The target was an N-acetyltransferase from Micrococcales.

Target sequence: MSHHNSQQAQGSEAKVAHQGLRLDHDEDRGRYGLWHGATYIGFLGYSVEGEVATLQHTIINEEYGRHGYARALVTLVLEDMRARNLKIIPECSYVQDYLRRYPEYNDLLV

Starting minibinder sequence: QNKGKTVRLLFWGQESPQDVLDMVRQVRRTNGDPKLPIRILLKEPNRAVEKFFSKMPNVTTGKMSPAQDAED

This is the structural model for those sequences.
């Protein structure tokens, strides 16, 4: 019902290796949900003030926690933030660790 | 394999109890089981979440292990 055509995983081969991922953006609640087919994987929560998004929460079902889904979730969110011309504050420790591994997103940092 | 399993959810932030409850509800909905046992595993202590769920049936809280915290 609140589904829009979300980003498909592409162009980020090392960071998003899965097929069938769908990123749902619930702007009213400030969260991005990640689906693999009919399976709800997890979400990333954020708040926005002005043109700055504070990335606050990363939640993953443990069944998928060492299969690259958290990495895929953050990748897809950061690509969407870039497309929306938002800067980020990585408050969530998973996102902080992610940025150490993928400094190509440092241009988004406040 | 899926019989009687407890689903473990990994949380890396300082989530509100409401954010955690939304995730619990969504997971239960997608598994078709409104009473699905869930274990909430926190990277950092979160007293509000721990207190909120301490009396909720079929939900427990705990600390994320280093292996659970490991990335891909």
């Amino acid at each position: 019902m609140s589904h829009h055509n979300s980003q498909q995983a592409q162009g980020s081969e090392a960071k998003v290796a899965h097929q069938g991922l769908r990123l749902d953006h619930d702007e009213d609640r400030g969260r991005y949900g990640l689906w693999h087919g009919a399976t709800y994987i997890g979400f990333l929560g954020y708040s926005v003030e002005g043109e700055v998004a504070t990335l606050q929460h990363t939640i993953i079902n443990e069944e998928y926690g060492r299969h690259g889904y958290a990495r895929a979730l953050v990748t897809l969110v950061l690509e969407d933030m870039r497309a929306r011309n938002l800067k980020i504050i990585p408050e969530c420790s998973y996102v902080q660790d992610y940025l150490r591994r993928y400094p190509e997103y440092n241009d988004l940092l406040v | 394999q899926n019989k009687g399993k407890t689903v473990r959810l990994l949380f890396w932030g300082q989530e509100s109890p409401q954010d955690v409850l939304d995730m619990v509800r969504q997971v239960r909905r997608t598994n078709g089981d409104p009473k699905l046992p869930i274990r909430i595993l926190l990277k950092e202590p979160n007293r509000a979440v721990e207190k909120f769920f301490s009396k909720m049936p079929n939900v427990t809280t705990g600390k994320m292990s280093p292996a659970q915290d490991a990335e891909d």

All structures and changes in binding described here were computed predictions, with nothing measured at the bench.

The first design combined D19S and Q26L in the binder's first helix, where D19 had hydrogen-bonded to target H57 and Q26 had rested against target Y40. It scored below the start, which remained the incumbent. The variant could not be placed reliably on the target, so neither mutation could be singled out.

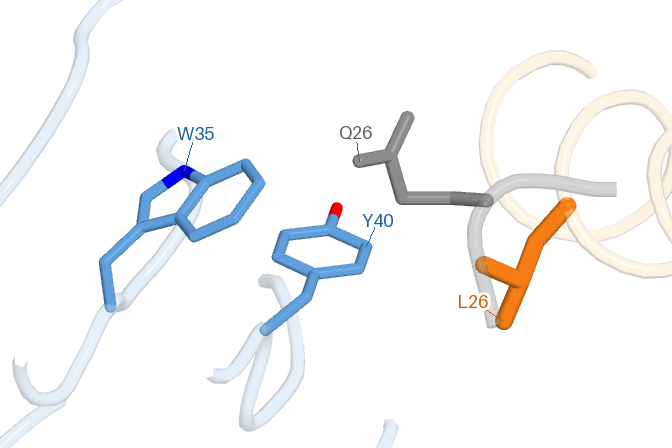
Q26L overlaid on the earlier pose near target W35 and Y40, with the old side chain gray, the new one orange and target residues blue. Only one of the repeated predictions is pictured each time, with dashes for its possible hydrogen bonds; the description keeps to bonds found in a majority of the models.

E71N and D72Q changed the binder's C-terminus. E71 had touched target Y94 and formed a salt bridge with R101, but lay near the like-charged D97; binder D72 had paired with target R71 and hydrogen-bonded to the backbone of H67 and G68. This design was far superior by the score and became the incumbent. N71 now touched target H67 and made a backbone hydrogen bond with G68, while Q72 bonded to the target backbone at R66, Y69, A70 and R71, and to Y94. Binder W12 also reached target A70. Neutral amides probably suited this exposed backbone and eased repulsion from D97, although their separate shares were unknown.

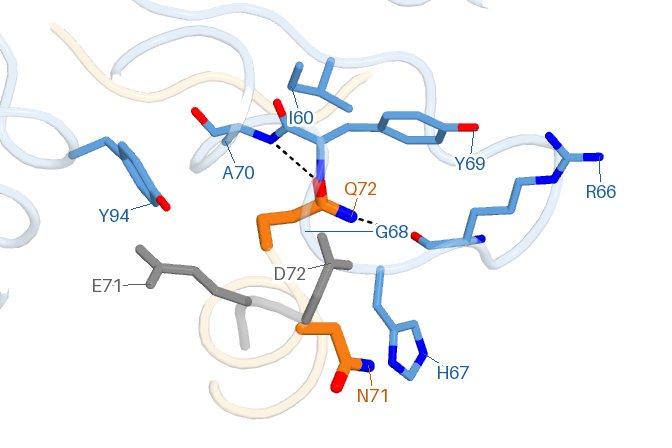
E71N and D72Q, with the old binder overlaid on the new pose, beside target I60, R66, H67, G68, Y69, A70 and Y94.

T30E replaced a first-helix threonine that had no consistent target contact in the incumbent. Predicted affinity was much lower, and the design was dropped. E30 lay against target W35 and Y40, while binder W12 lost target A70 and binder M23 lost target G42, suggesting that fitting the longer side chain disturbed packing elsewhere.

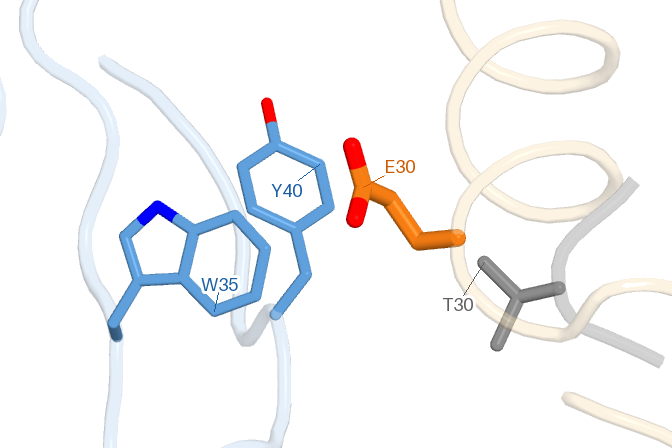
T30E beside target W35 and Y40.

In the binder's third helix, N71H replaced the asparagine that touched target H67 and bonded to the G68 backbone. It was predicted to diminish binding sharply, so N71 stayed. Histidine found no stable partner, and binder W12 and M23 again lost target A70 and G42. The ring may have been too bulky for this spot.

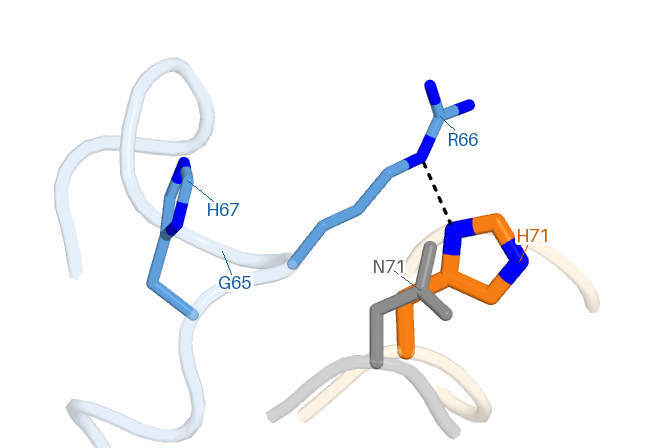
N71H near target G65, R66 and H67.

The next design paired T30E with E15P, in a binder loop where E15 had only grazed target H57. It scored above the incumbent, and both mutations were carried forward. P15 settled against H57, and E30 touched target Y40 and hydrogen-bonded to its backbone; binder N71 shifted from target H67 and G68 to R66. Since T30E alone had fared badly in the same background, proline made the difference, perhaps by stiffening the loop before the helix. Whether E30 itself then helped was unresolved.

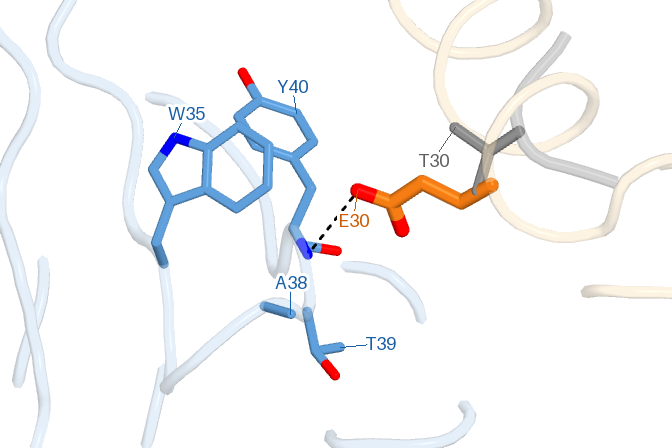
T30E with target W35, A38, T39 and Y40.

G4S altered a binder loop residue without a regular target partner, and Q68D a third-helix glutamine hydrogen-bonded to target E62. Predicted affinity was essentially unchanged, and neither was kept. S4 stayed unengaged, while D68 lost the bond and put a negative charge near E62, implying that the bond mattered little.

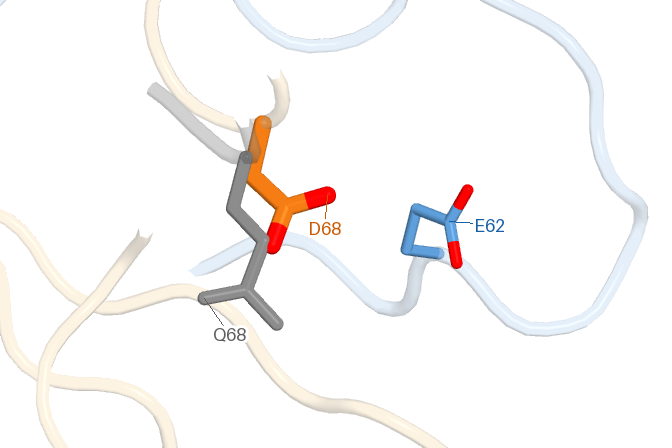
Q68D beside target E62.

L10N fell in the binder's first strand, where leucine paired backbone to backbone with target I60 and leaned on E62. The design was inferior by the score and was set aside. Asparagine kept both contacts, though binder N71 lost target R66. The contacts offered little explanation; asparagine's weaker preference for strands and its polarity were possible causes.

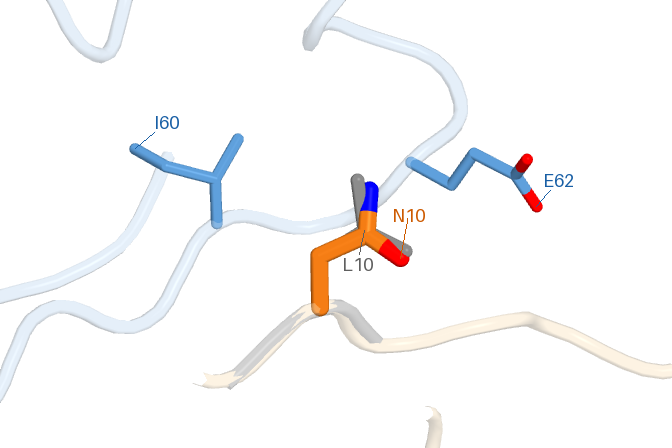
L10N with target I60 and E62.

On the same strand, F11E exchanged a ring that lay against target I59 for an acid. The mutation was predicted to boost binding and joined the incumbent. E11 merely brushed target T58, but binder K5, P15 and E30 gained contacts with target Y64, I59 and T39, respectively. Binder Q68 and N71 let go of target E62 and R66. Removing the large ring may have allowed the binder to seat differently.

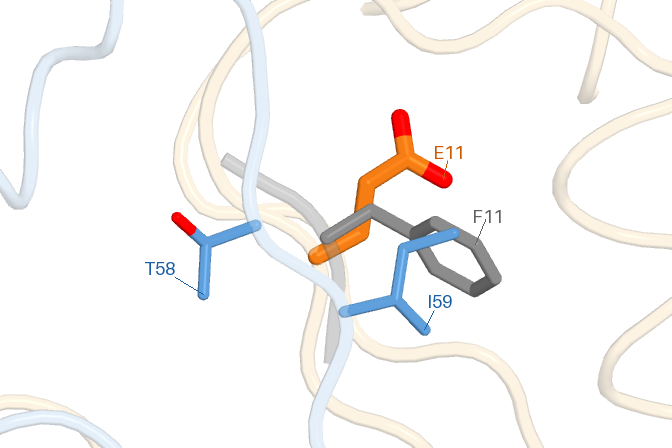
F11E near target T58 and I59.

Q14F and D22V came together. The binder's loop residue Q14 had skimmed target Q56 and H57, and D22, in the first helix, had formed a salt bridge with target R31. The pair scored far below the incumbent and was discarded. F14 held no lasting contact, V22 turned to target Y40 and F43, and binder W12 lost target I60. An unpartnered aromatic, valine's poor fit in helices or the missing salt bridge could each have contributed.

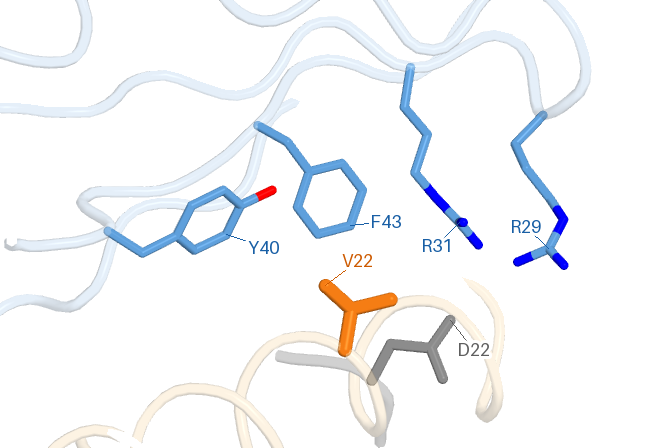
D22V among target R29, R31, Y40 and F43.

D22W replaced that same partner of target R31, while Q72E changed the terminal residue bonded to target Y69, A70, R71 and Y94. This design scored level with the incumbent and was not adopted. W22 spread over target R31, Y40 and F43, and E72 preserved the terminal hydrogen bonds. The salt bridge thus seemed dispensable, at least when broad aromatic packing took its place.

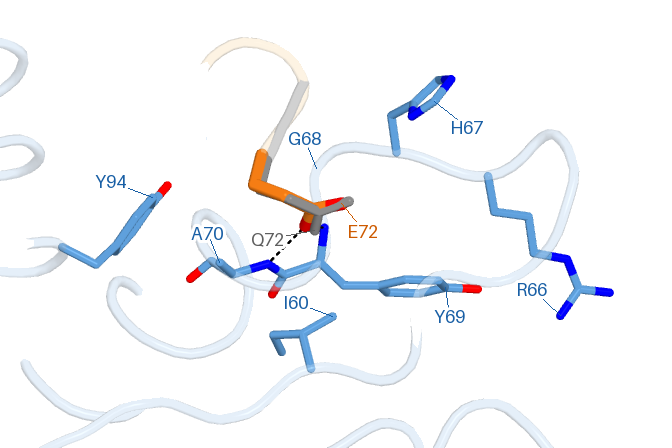
Q72E with target I60, R66, H67, G68, Y69, A70 and Y94.

R8S was then combined with Q14E. Binder R8, in the first strand, had touched target E62 and paired with its backbone, while Q14 lay at the fringe of target Q56 and H57. Predicted binding hardly moved, and the incumbent stood. Both new residues kept those contacts, as might be expected where the main link ran through the backbone.

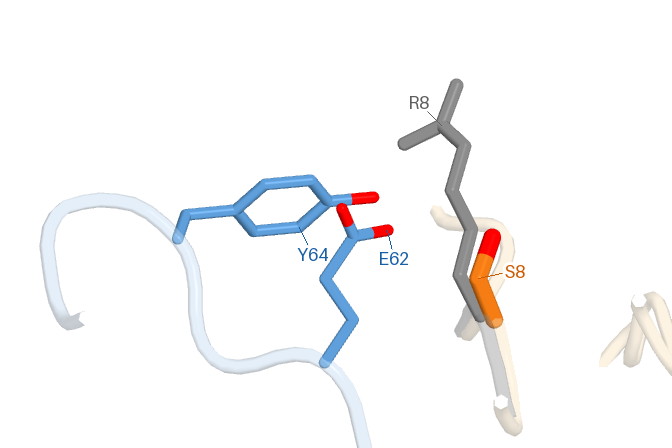
R8S beside target E62 and Y64.

M23Y and Q26V altered the face of the binder's first helix. M23 had nestled among target Y40, G42, F43 and I59, with Q26 also against Y40. Predicted affinity was lower, and both were rejected. The replacements retained that packing, and Y23 added hydrogen bonds to the target backbone at I41 and N61, but binder K5, W12 and D22 lost packing against target Y64, A70 and R31. Tyrosine may have crowded the site, or valine weakened the helix.

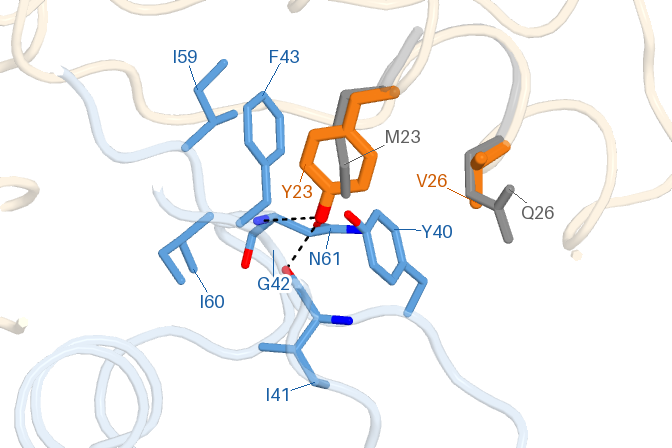
M23Y and Q26V with target Y40, I41, G42, F43, I59, I60 and N61.

Another design joined R8S, opposite target E62, to N71D, where asparagine had again been meeting target H67 and G68. It was comparable to the incumbent by the score and was not retained. Both positions kept their backbone hydrogen bonds, though D71 no longer touched H67. Aspartate's resemblance to asparagine in size plausibly explained the tolerance.

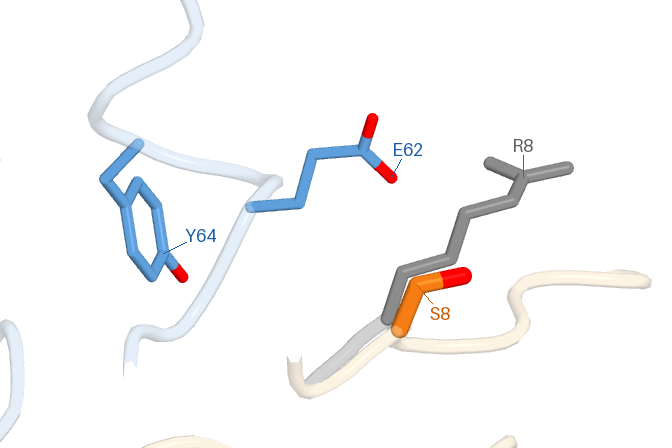
R8S shown with target E62 and Y64.

E11V changed the strand residue lightly touching target T58, and G62A a glycine in the binder's third strand with no persistent target contact. The design scored about the same, leaving the incumbent in place. V11 regained contact with target I59, and A62 remained unengaged. This suggested that the earlier gain from F11E owed more to shedding bulk than to adding charge.

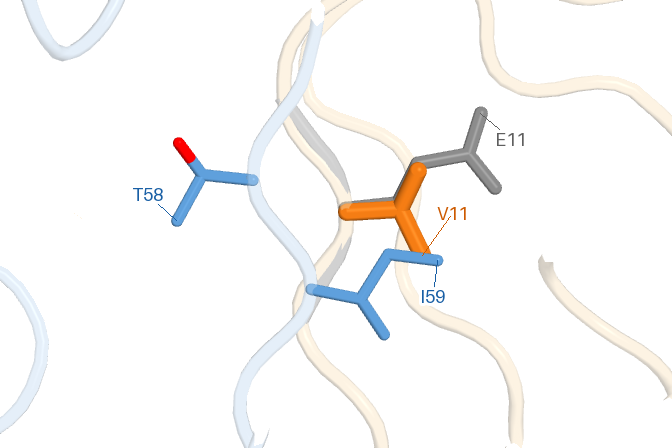
E11V near target T58 and I59.

R8S was also tried alone, at the binder position paired with target E62. It made no appreciable difference to predicted affinity, and R8 stayed. Serine gave up the packing against E62 but held the backbone bond, so the arginine side chain appeared to add little.

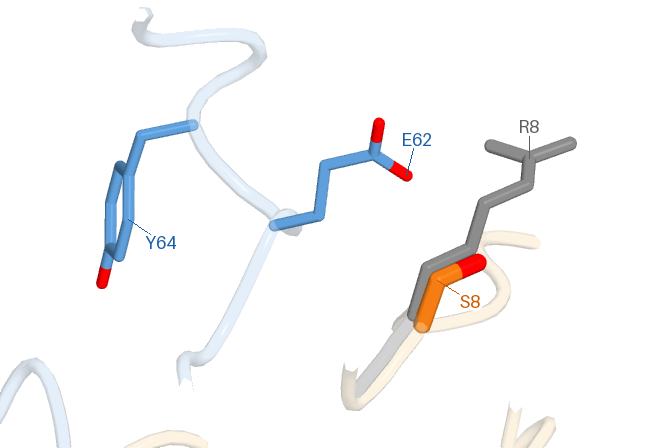
R8S next to target E62 and Y64.

E11V and N71D together replaced the binder residues beside target T58 and target H67 and G68, respectively. The pair was predicted to leave binding much as it was, and was not taken up. V11 met target I59, while D71 traded the G68 bond for a salt bridge with target R66. A short side chain there seemed able to use either arrangement.

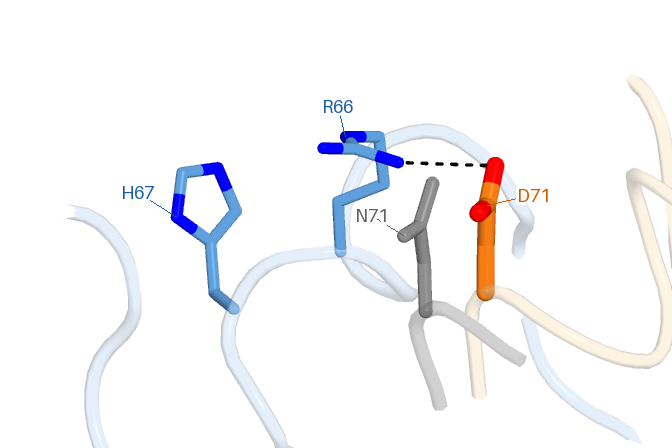
N71D beside target R66 and H67.

K5E reversed the charge of a binder loop residue resting on target Y64. The design scored on a par with the incumbent, which was kept. E5 lost that contact, and binder K43 formed a salt bridge with target D97. The Y64 contact was probably peripheral.

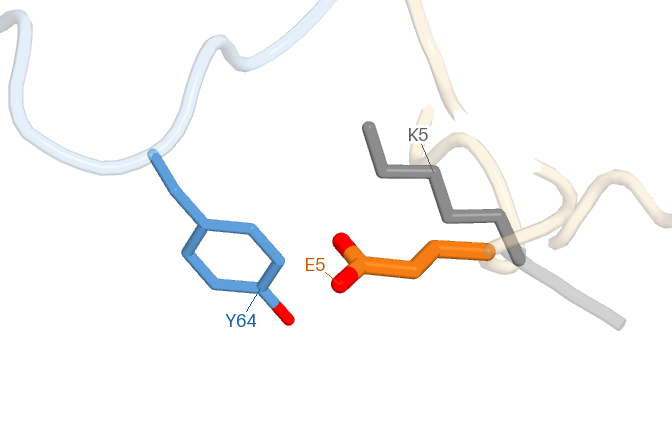
K5E near target Y64.

The best design overall carried F11E, E15P, T30E, E71N and D72Q. It scored far above the start, and its interface was predicted with confidence.

Final sequence: QNKGKTVRLLEWGQPSPQDVLDMVRQVRRENGDPKLPIRILLKEPNRAVEKFFSKMPNVTTGKMSPAQDANQ

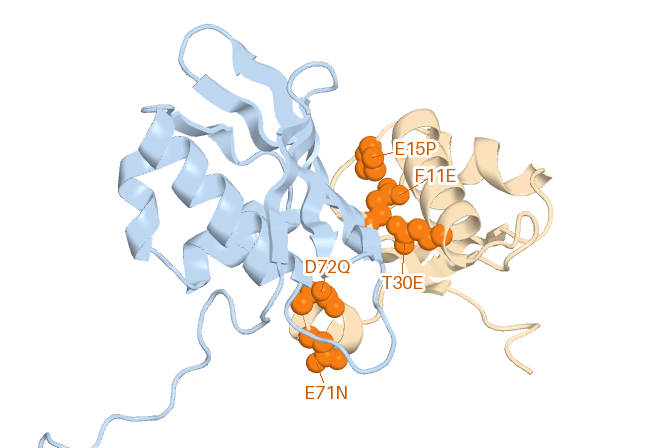
The final complex, with the target pale blue, the binder pale orange and side chains that differ from the start as orange spheres.

The predictions favored a binder strand whose positions 8, 10 and 12 paired with the target backbone at E62, I60 and T58. Leucine was preferred to asparagine at 10, and something smaller than phenylalanine at 11. Binder W12, never varied, lay against target T58, I60, A70 and Y94. Beyond the strand, the favored arrangement had proline at 15 against target H57 and I59, and a helix presenting flexible, nonpolar M23 and neighboring Q26 to the patch around target Y40. At the C-terminus, it had a short polar residue at 71, asparagine or aspartate, and glutamine or glutamate at 72 to hydrogen-bond with the target backbone from Y69 to R71. Binder positions 4, 5, 8, 62 and 68 tolerated the changes tried. The predictions argued against histidine at 71, glutamate at 30 without proline at 15, and the pairs D19S with Q26L, Q14F with D22V, and M23Y with Q26V.